Nanobody variants against an 8-oxo-dGTP diphosphatase

The target is an 8-oxo-dGTP diphosphatase from Peptoniphilaceae, or possibly one domain of it. The site spans a helical patch, nearby strands and adjoining loops.

Target sequence: MSEMRRIYDENFNYQGYMKERSQPLAPEEYYVVAGVMVVSRGKLLITKRAAGKTFEHQWEFTMGSVVGEETPLEGALRELSEEVGISVTKNDVDLLGTLKEEQKHSKIFLLVKDVDKITMQASEVEDYRFVGKEELENMLARGEFAPPMAARIKTYLPKIGDKLSD

Starting binder, a nanobody of 120 residues: QVQLQESGGGLVQPGGSLRLSCAASGFTINDRIMYWVRQAPEKGLEWVSTIGYGTDRGYYKDSVKGRFTVSRDNAKNTLYLQMNSLKPEDAAQYYCATFDIGPDTIILYRGQGTQVTVSS

The two are predicted to dock like this:
């Protein structure tokens, strides 16, 4: 029983059918991923991907496939709750933007909220950190982030930089 | 018009060495974060190595650290991956890659890849 994902074209138009995550995509088929950049006390929450996952042991922010009938926002909030135990509502987040990537559309949201407790999903996350702007930039340059996450973070760093401390 | 062309793959025995090359055109490799990635049958794309822009320092996934070395020759606009002490789990199609980041797009450019096969 695999998660079902809605299939879109390159222009973000729903094509009227779903595929299981394991099914190969035709060249013009896109799915949606959604995630949340969390800024707490001037620091970005990042998580380290667990062993056995694609890009294992590399850093990222919370993101995952939008599945079933959920909206991208609902999927982003679900992933945030599942992976790190942060439960918030749509009124707590703002859309940072939408990116077209290779065979996927990415919807990235921002949560600015002081977070006191992280509950990691051990099958997905092996570690977490809150990092300020300087350390974030150093980690990016050192290649410590999963490559697509590095690109997404670089895209939105100008928009969130004033919310990050050193 | 970004183009990347990998070469240098082949068949080696366990413990052997290969040096991969990635000729770049349409951009200057020293201005980009460059990656080596690989894909084995039945597996997703796996990050292997990163070299940051404006630097000679490389970063590596743990399973290849100490065995692989990423470098570039700016005069030839070419990226290299020196692979030593090769293991069967290193067998894969290897690609060099870089991201082009637009205001609302990110595009991973990679070449056709070069095949590395490790068998006795």
């Amino acid at each position: 029983m695999s998660e079902m994902r809605r299939i879109y074209d390159e222009n973000f138009n729903y094509q009227g059918y779903m595929k299981e995550r394991s099914q190969p995509l035709a060249p013009e088929e896109y799915y949606v991923v959604a995630g949340v950049m969390v800024v707490s006390r001037g620091k970005l929450l990042i998580t380290k991907r667990a062993a056995g996952k694609t890009f294992e042991h590399q850093w990222e922010f919370t993101m995952g496939s939008v599945v079933g009938e959920e909206t991208p926002l609902e999927g982003a909030l679900r992933e945030l709750s599942e992976e790190v135990g942060i439960s918030v509502t749509k009124n707590d987040v703002d859309l940072l933007g939408t990116l077209k990537e290779e065979q996927k559309h990415s919807k990235i949201f921002l949560l600015v909220k002081d977070v006191d407790k992280i509950t990691m999903q051990a099958s997905e996350v092996e570690d977490y950190r809150f990092v300020g702007k300087e350390e974030l930039e150093n980690m990016l340059a050192r290649g410590e982030f999963a490559p697509p996450m590095a690109a997404r973070i670089k895209t939105y760093l100008p928009k969130i930089g004033d919310k990050l401390s050193d | 018009q970004v183009q990347l062309q990998e070469s240098g793959g082949g068949l080696v025995q366990p413990g052997g060495s290969l040096r991969l090359s990635c000729a770049a055109s349409g951009f200057t490799i020293n201005d980009r974060i460059m990656y080596w990635v690989r894909q084995a049958p039945e597996k997703g794309l796996e990050w292997v190595s990163t070299i940051g822009y404006g630097t000679d320092r490389g970063y590596y996934k743990d399973s290849v650290k100490g065995r692989f070395t990423v470098s570039r020759d700016n005069a030839k606009n070419t990226l290299y991956l020196q692979m030593n002490s090769l293991k069967p789990e290193d067998a894969a199609q290897y690609y060099c890659a870089t991201f082009d980041i637009g205001p609302d797009t990110i595009i991973l450019y990679r070449g056709q890849g070069t095949q590395v096969t490790v068998s006795s």

Numbering runs sequentially along each chain and follows no antibody scheme. On the target, the site includes P147, A151 and K154 in helices, Q58 and T98 to E101 in strands, and F55, E102 and G143 in loops. Nothing here is measured: the structures and their outcomes are all computed predictions. Each design is compared with the baseline, the best design up to that point, beginning with the starting binder. Residues belong to the binder unless assigned to the target.

1. Does the I106L variant gain or lose affinity compared with the baseline? Prediction: It loses affinity. In CDR3, I106 rests against target L99, E101, A151 and R152 and forms a backbone hydrogen bond with target K100. Leucine keeps all of these, while contacts elsewhere are traded: Y53 gains a backbone bond to target A141, for example, but I33 and I101 leave target K154 and T155, respectively. Isoleucine's branching may simply fit better.

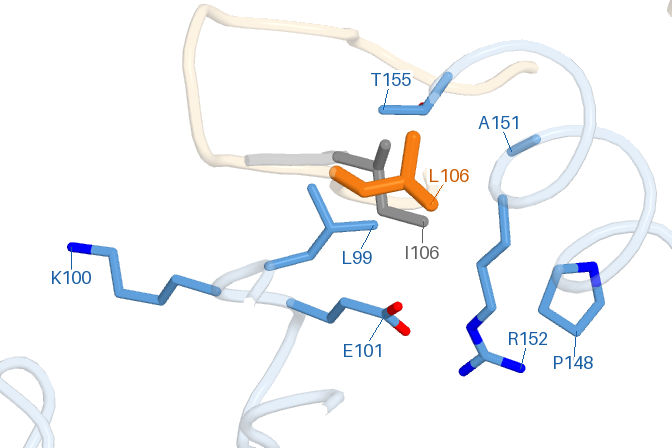
I106L beside target L99, K100, E101, A151 and R152, with the old side chain gray, the new one orange and target residues blue. Each close-up shows one of several predicted models, with close polar atoms joined by dashes; only those that persist from model to model count as bonds in the text.

2. Judge the I33N variant: does binding drop? Prediction: Yes, it drops. I33 in CDR1 lies against target K154, whereas asparagine only grazes that residue and target L140. A polar amide is probably a poorer partner for the hydrocarbon stretch of the lysine.

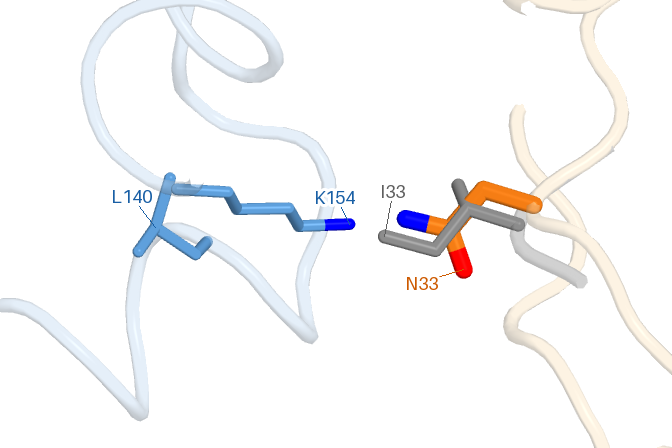
I33N with target L140 and K154.

3. After G58A and D104T, does the binder bind more or less avidly? Prediction: Apparently neither; binding looks unchanged. Position 58 in CDR2 has no lasting target contact as either residue, and position 104 in CDR3 keeps its backbone hydrogen bond to target K100. Elsewhere, Y53 gains a backbone bond to target A141, but R57 approaches the like-charged target R142 and I33 leaves target K154. These changes may cancel out, and the baseline stays.

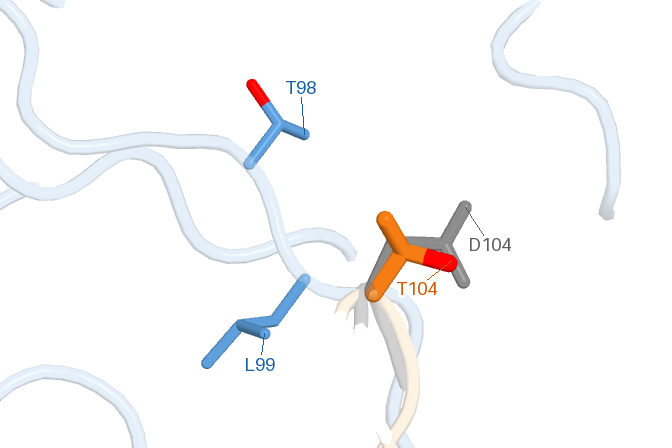
D104T with target T98 and L99.

4. If T50L is introduced, does binding go down? Prediction: Yes, it drops sharply. T50 in CDR2 sits against target G143, and the leucine variant has no reliable placement on the target. Because glycine lets a partner come close to the backbone, there may be too little room for a larger side chain.

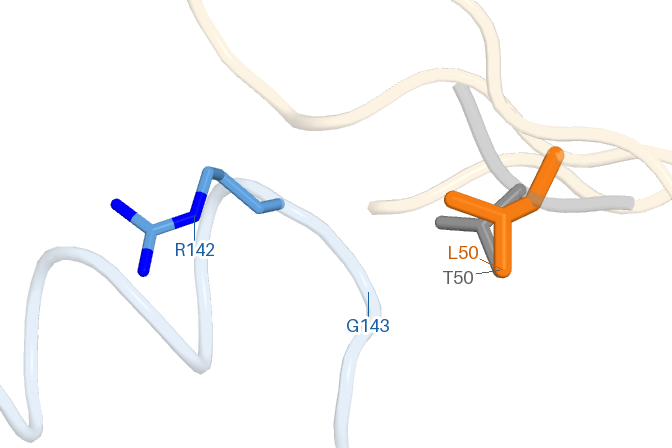
T50L with target R142 and G143.

5. Does G52E raise, lower or preserve binding? Prediction: It lowers it. Position 52 in CDR2 only brushes target A141 as either glycine or glutamate, and I33 loses its contact with target K154. The added charge finds no partner, although the contacts offer no clear cause for the loss.

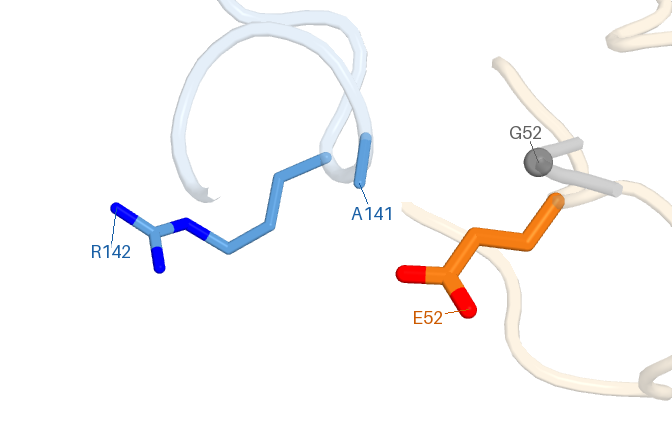
G52E with target A141 and R142.

6. Does D104T on its own gain or lose affinity compared with the baseline? Prediction: It gains affinity, and this design becomes the baseline. The backbone bond from position 104 to target K100 persists, so the benefit may be indirect. Y53 now touches target A141 and bonds to its backbone, Y59 moves from target R142 to G143, and I33 leaves target K154. Comparison with design 3 suggests that G58A offsets the advantage of threonine.

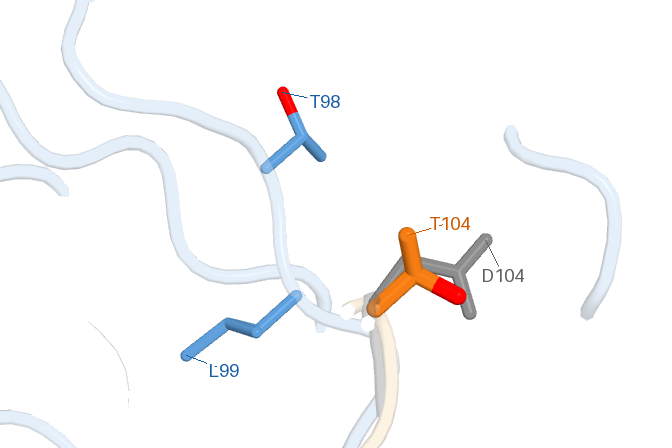
D104T beside target T98 and L99.

7. Judge the variant with I106E and L108H: does binding drop? Prediction: Yes, it drops steeply. E106 keeps the backbone bond to target K100, but gives up target L99 and R152 and places a negative charge near target E101. Further along CDR3, H108 only skims target E102, which leucine lies against. A new salt bridge from R110 to target E102 does not rescue the design. Repulsion and lost packing are plausible causes, though the two mutations are not tested separately.

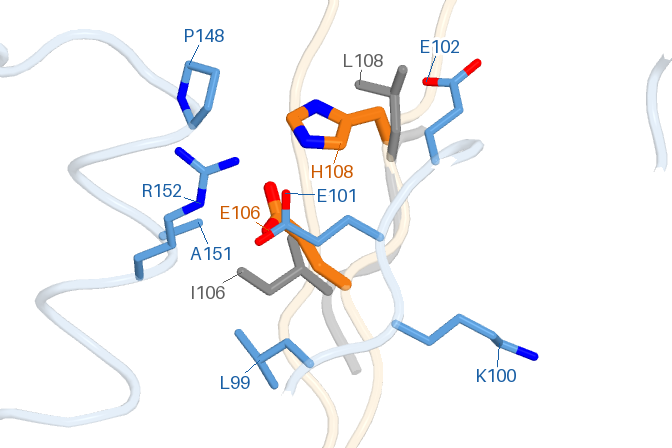
I106E and L108H with target L99, E101, E102, A151 and R152.

8. After T50R, does the binder bind more or less avidly? Prediction: Far less avidly, it seems. In this baseline, T50 lightly touches target Q58, G143 and P147. With arginine, no dependable complex emerges. Leucine and arginine differ greatly in chemistry yet fare alike, which points to size as the shared problem.

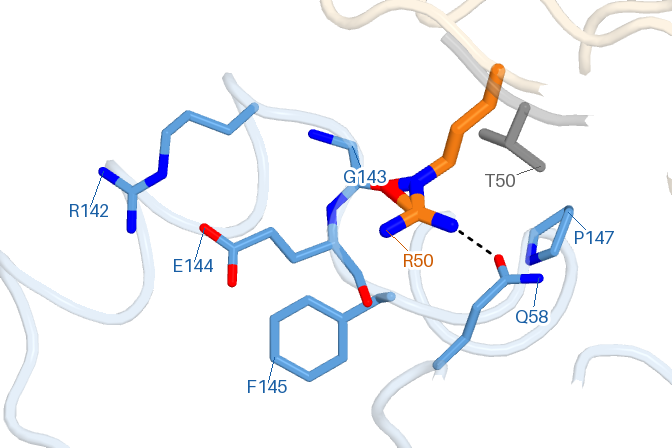
T50R with target Q58, R142, G143, E144 and P147.

9. If I106W is introduced, does binding go down? Prediction: Yes, by a large margin. Tryptophan retains the backbone bond to target K100, reaches target P148 and adds a hydrogen bond to target E101. However, it loses target R152, and I101 parts from target T155. The bulky ring probably distorts the fit of CDR3, a cost that new hydrogen bonds need not repay.

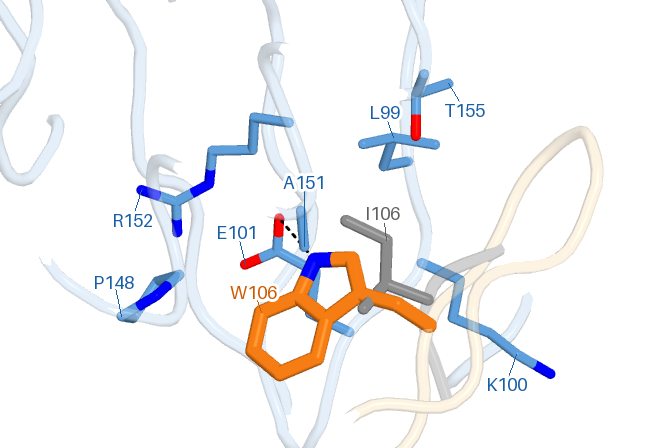
I106W with target L99, E101, P148, A151, R152 and T155.

10. Does Y35V raise, lower or preserve binding? Prediction: It preserves it, and the baseline keeps its tyrosine. Both side chains at this CDR1 position lie against target P147. A small nonpolar surface seems sufficient for the proline ring, with no need for an aromatic group or a hydroxyl.

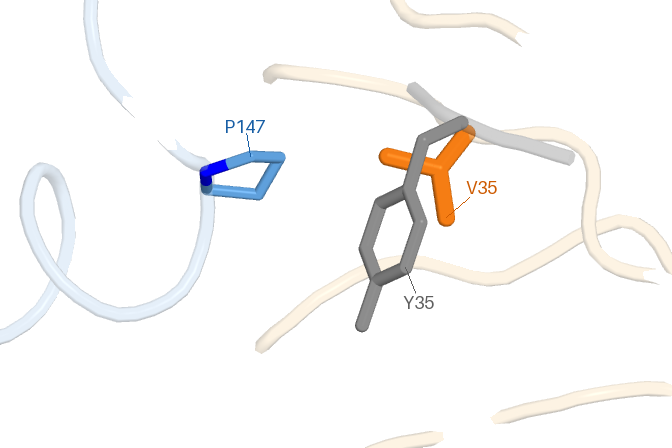
Y35V with target P147.

11. Does the variant with G52Y and R57W gain or lose affinity? Prediction: It loses a great deal. G52 only brushes target A141, R142 and G143, while tyrosine presses against the last two, and the neighboring Y53 loses its backbone bond to target A141. Position 57, also in CDR2, makes no consistent contact before or after. Bulk at position 52 may push the loop out of place, but an effect of R57W cannot be excluded.

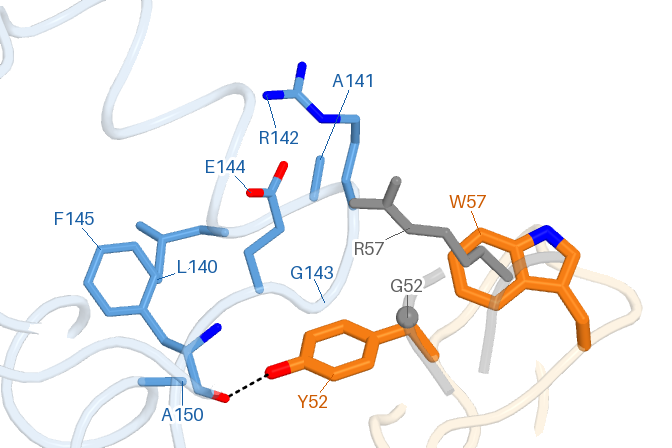
G52Y and R57W with target A141, R142, G143 and E144.

12. Judge the variant with F99Y and L108N: does binding drop? Prediction: No, it climbs, and both mutations join D104T in the baseline. In CDR3, Y99 keeps phenylalanine's contacts with target P147 and A151 but loses target P148. N108 makes much less contact with target E102 than leucine does, while the framework gains a salt bridge from R110 to that glutamate and a contact from D62 to target H57. This design alone cannot show which mutation helps.

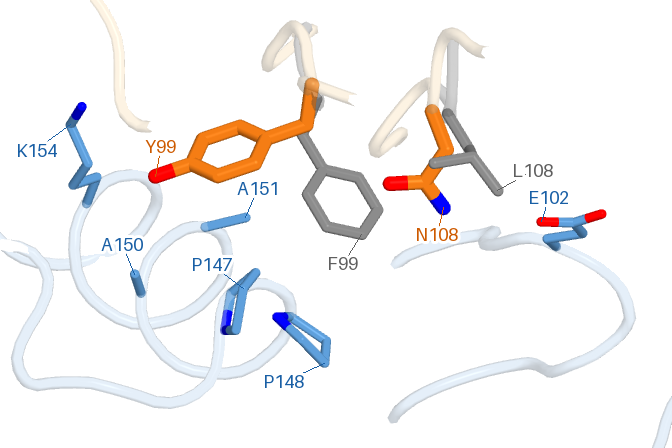
F99Y and L108N with target E102, P147, P148 and A151.

13. After Y99D, does the binder bind more or less avidly? Prediction: Much less avidly, it seems. The tyrosine ring covers target P147 and A151, whereas the aspartate variant cannot be placed on the target with any certainty. A short, charged side chain probably leaves this nonpolar patch uncovered and is costly to bury.

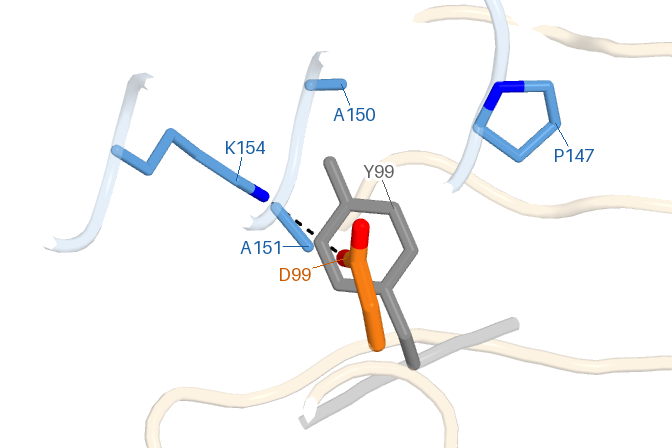
Y99D with target P147, A150, A151 and K154.

14. If Y99F is introduced, does binding go down? Prediction: No, it goes up. The restored phenylalanine keeps target P147 and A151 and also reaches target A150 and K154, perhaps because the ring settles better without a hydroxyl. This design becomes the baseline, carrying D104T and L108N. It differs from design 6 only by L108N, so that mutation accounts for the predicted gain between them, possibly by giving R110 access to target E102.

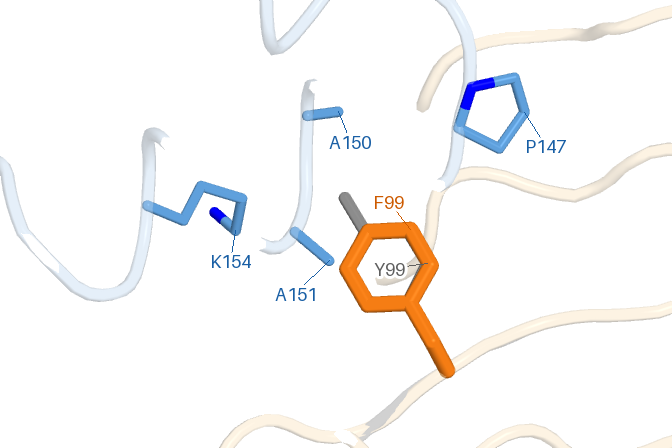
Y99F with target P147, A150, A151 and K154.

15. Does T105Q raise, lower or preserve binding? Prediction: It preserves it. T105 in CDR3 only skims target L99 and K100, and the longer glutamine lies against that lysine. The added contact may be worth about as much as it costs to restrain a flexible side chain. The mutation is not carried forward.

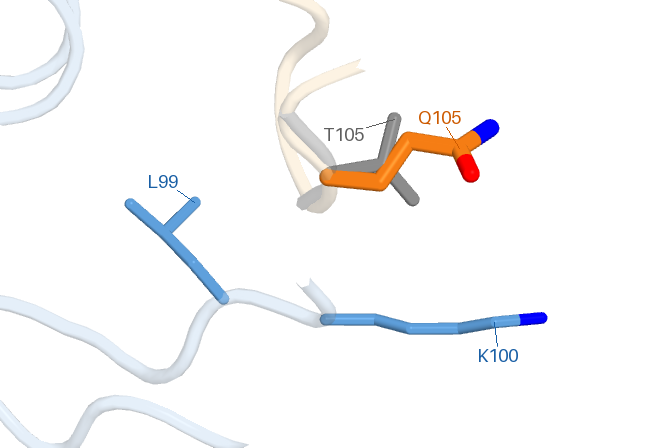
T105Q with target L99 and K100.

16. Does the F99N variant gain or lose affinity compared with the baseline? Prediction: It loses affinity heavily. F99 touches target P147, A150, A151 and K154, but asparagine holds no stable contact, and the binder shifts on the target. Since asparagine is neutral, the similar outcome with aspartate probably reflects the missing ring and not just the charge.

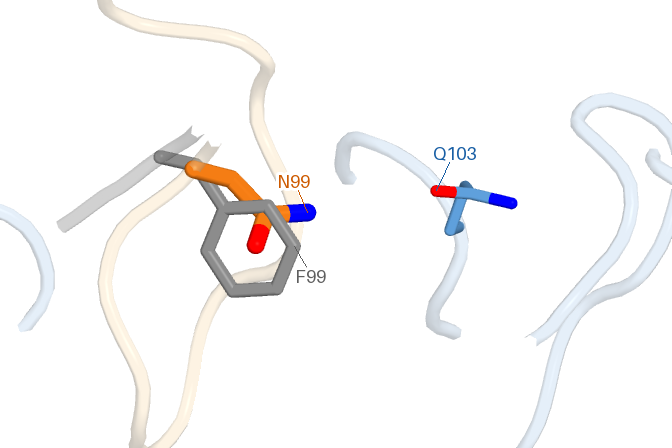
F99N with target Q103, the old binder overlaid on the new pose.

17. Judge the variant with G52M and F99Q: does binding drop? Prediction: Yes, it drops sharply. In the baseline, G52 lies at the edge of target A141, R142 and G143, and F99 covers the patch around target P147 and A151. The variant yields no trustworthy binding arrangement to compare. Either added bulk at 52 or loss of the ring at 99 could be responsible, and both fit earlier designs.

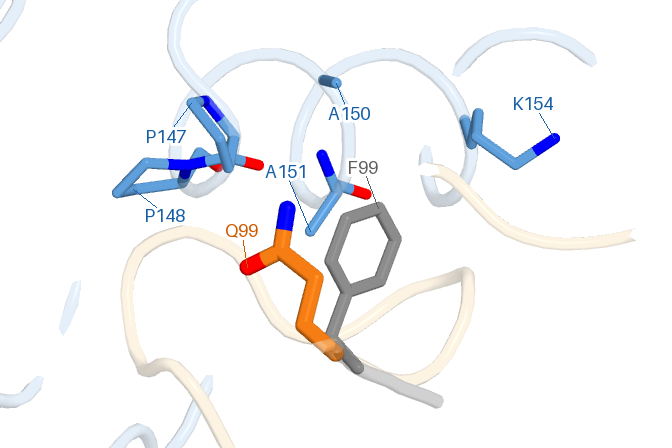
F99Q with target P147, P148, A150, A151 and K154, the variant overlaid on the earlier design's pose.

18. After Y35N and T50S, does the binder bind more or less avidly? Prediction: Far less avidly, it seems. N35 still touches target P147, but offers it a polar amide. T50 in this baseline hydrogen-bonds to target Q58 and rests on target G143, while serine loses both interactions and only grazes target Q58 and P147. Either mutation, or both, may cause the loss.

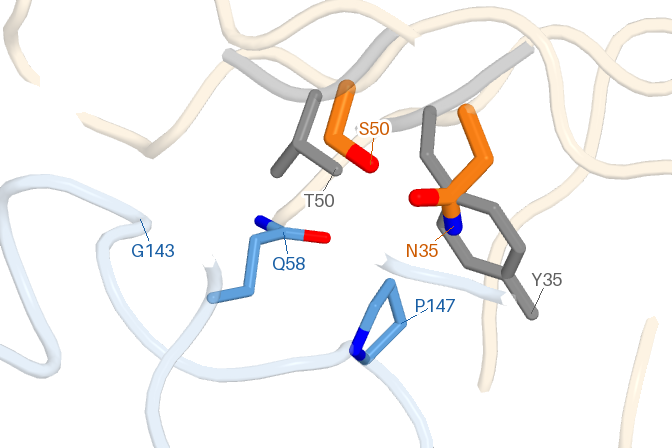
Y35N and T50S with target Q58, G143 and P147.

The best design overall is design 14, which carries D104T and L108N. It is predicted to bind far better than the starting binder, and its interface is modelled with confidence.

Final sequence: QVQLQESGGGLVQPGGSLRLSCAASGFTINDRIMYWVRQAPEKGLEWVSTIGYGTDRGYYKDSVKGRFTVSRDNAKNTLYLQMNSLKPEDAAQYYCATFDIGPTTIINYRGQGTQVTVSS

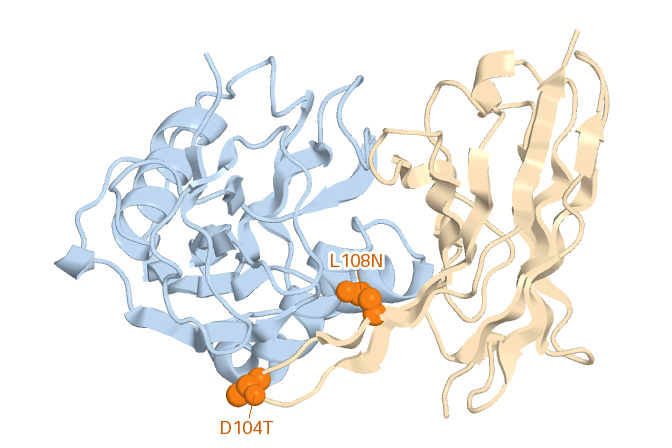
The whole final complex, with the target pale blue, the binder pale orange and the side chains that differ from the start as orange spheres.

Against this target, the predictions favor a CDR3 with two well-fitted hydrophobic side chains. Position 99 does best with phenylalanine over target P147, A150, A151 and K154, with tyrosine a weaker substitute. Position 106 prefers isoleucine to leucine or tryptophan, between target L99 and E101 on the strand and target A151 and R152 on the helix. Backbone hydrogen bonds from positions 104 and 106 tie the loop to target K100. Threonine is favored over aspartate at 104, and asparagine over leucine at 108, alongside a salt bridge from R110 to target E102.

Outside CDR3, the predictions favor threonine at 50, against target Q58 and G143, and glycine at 52, next to the backbone bond from Y53 to target A141. Position 35 accepts tyrosine or valine against target P147, and position 105 in CDR3 is similarly tolerant of threonine or glutamine. W47, T55, Y59, D62 and I101 also contact the target in the final model, but their preferences are untested. The changes to avoid, on these predictions, are small polar or charged residues at 99, larger side chains at 50 or 52, asparagine at 33 and, probably, negative charge beside target E101.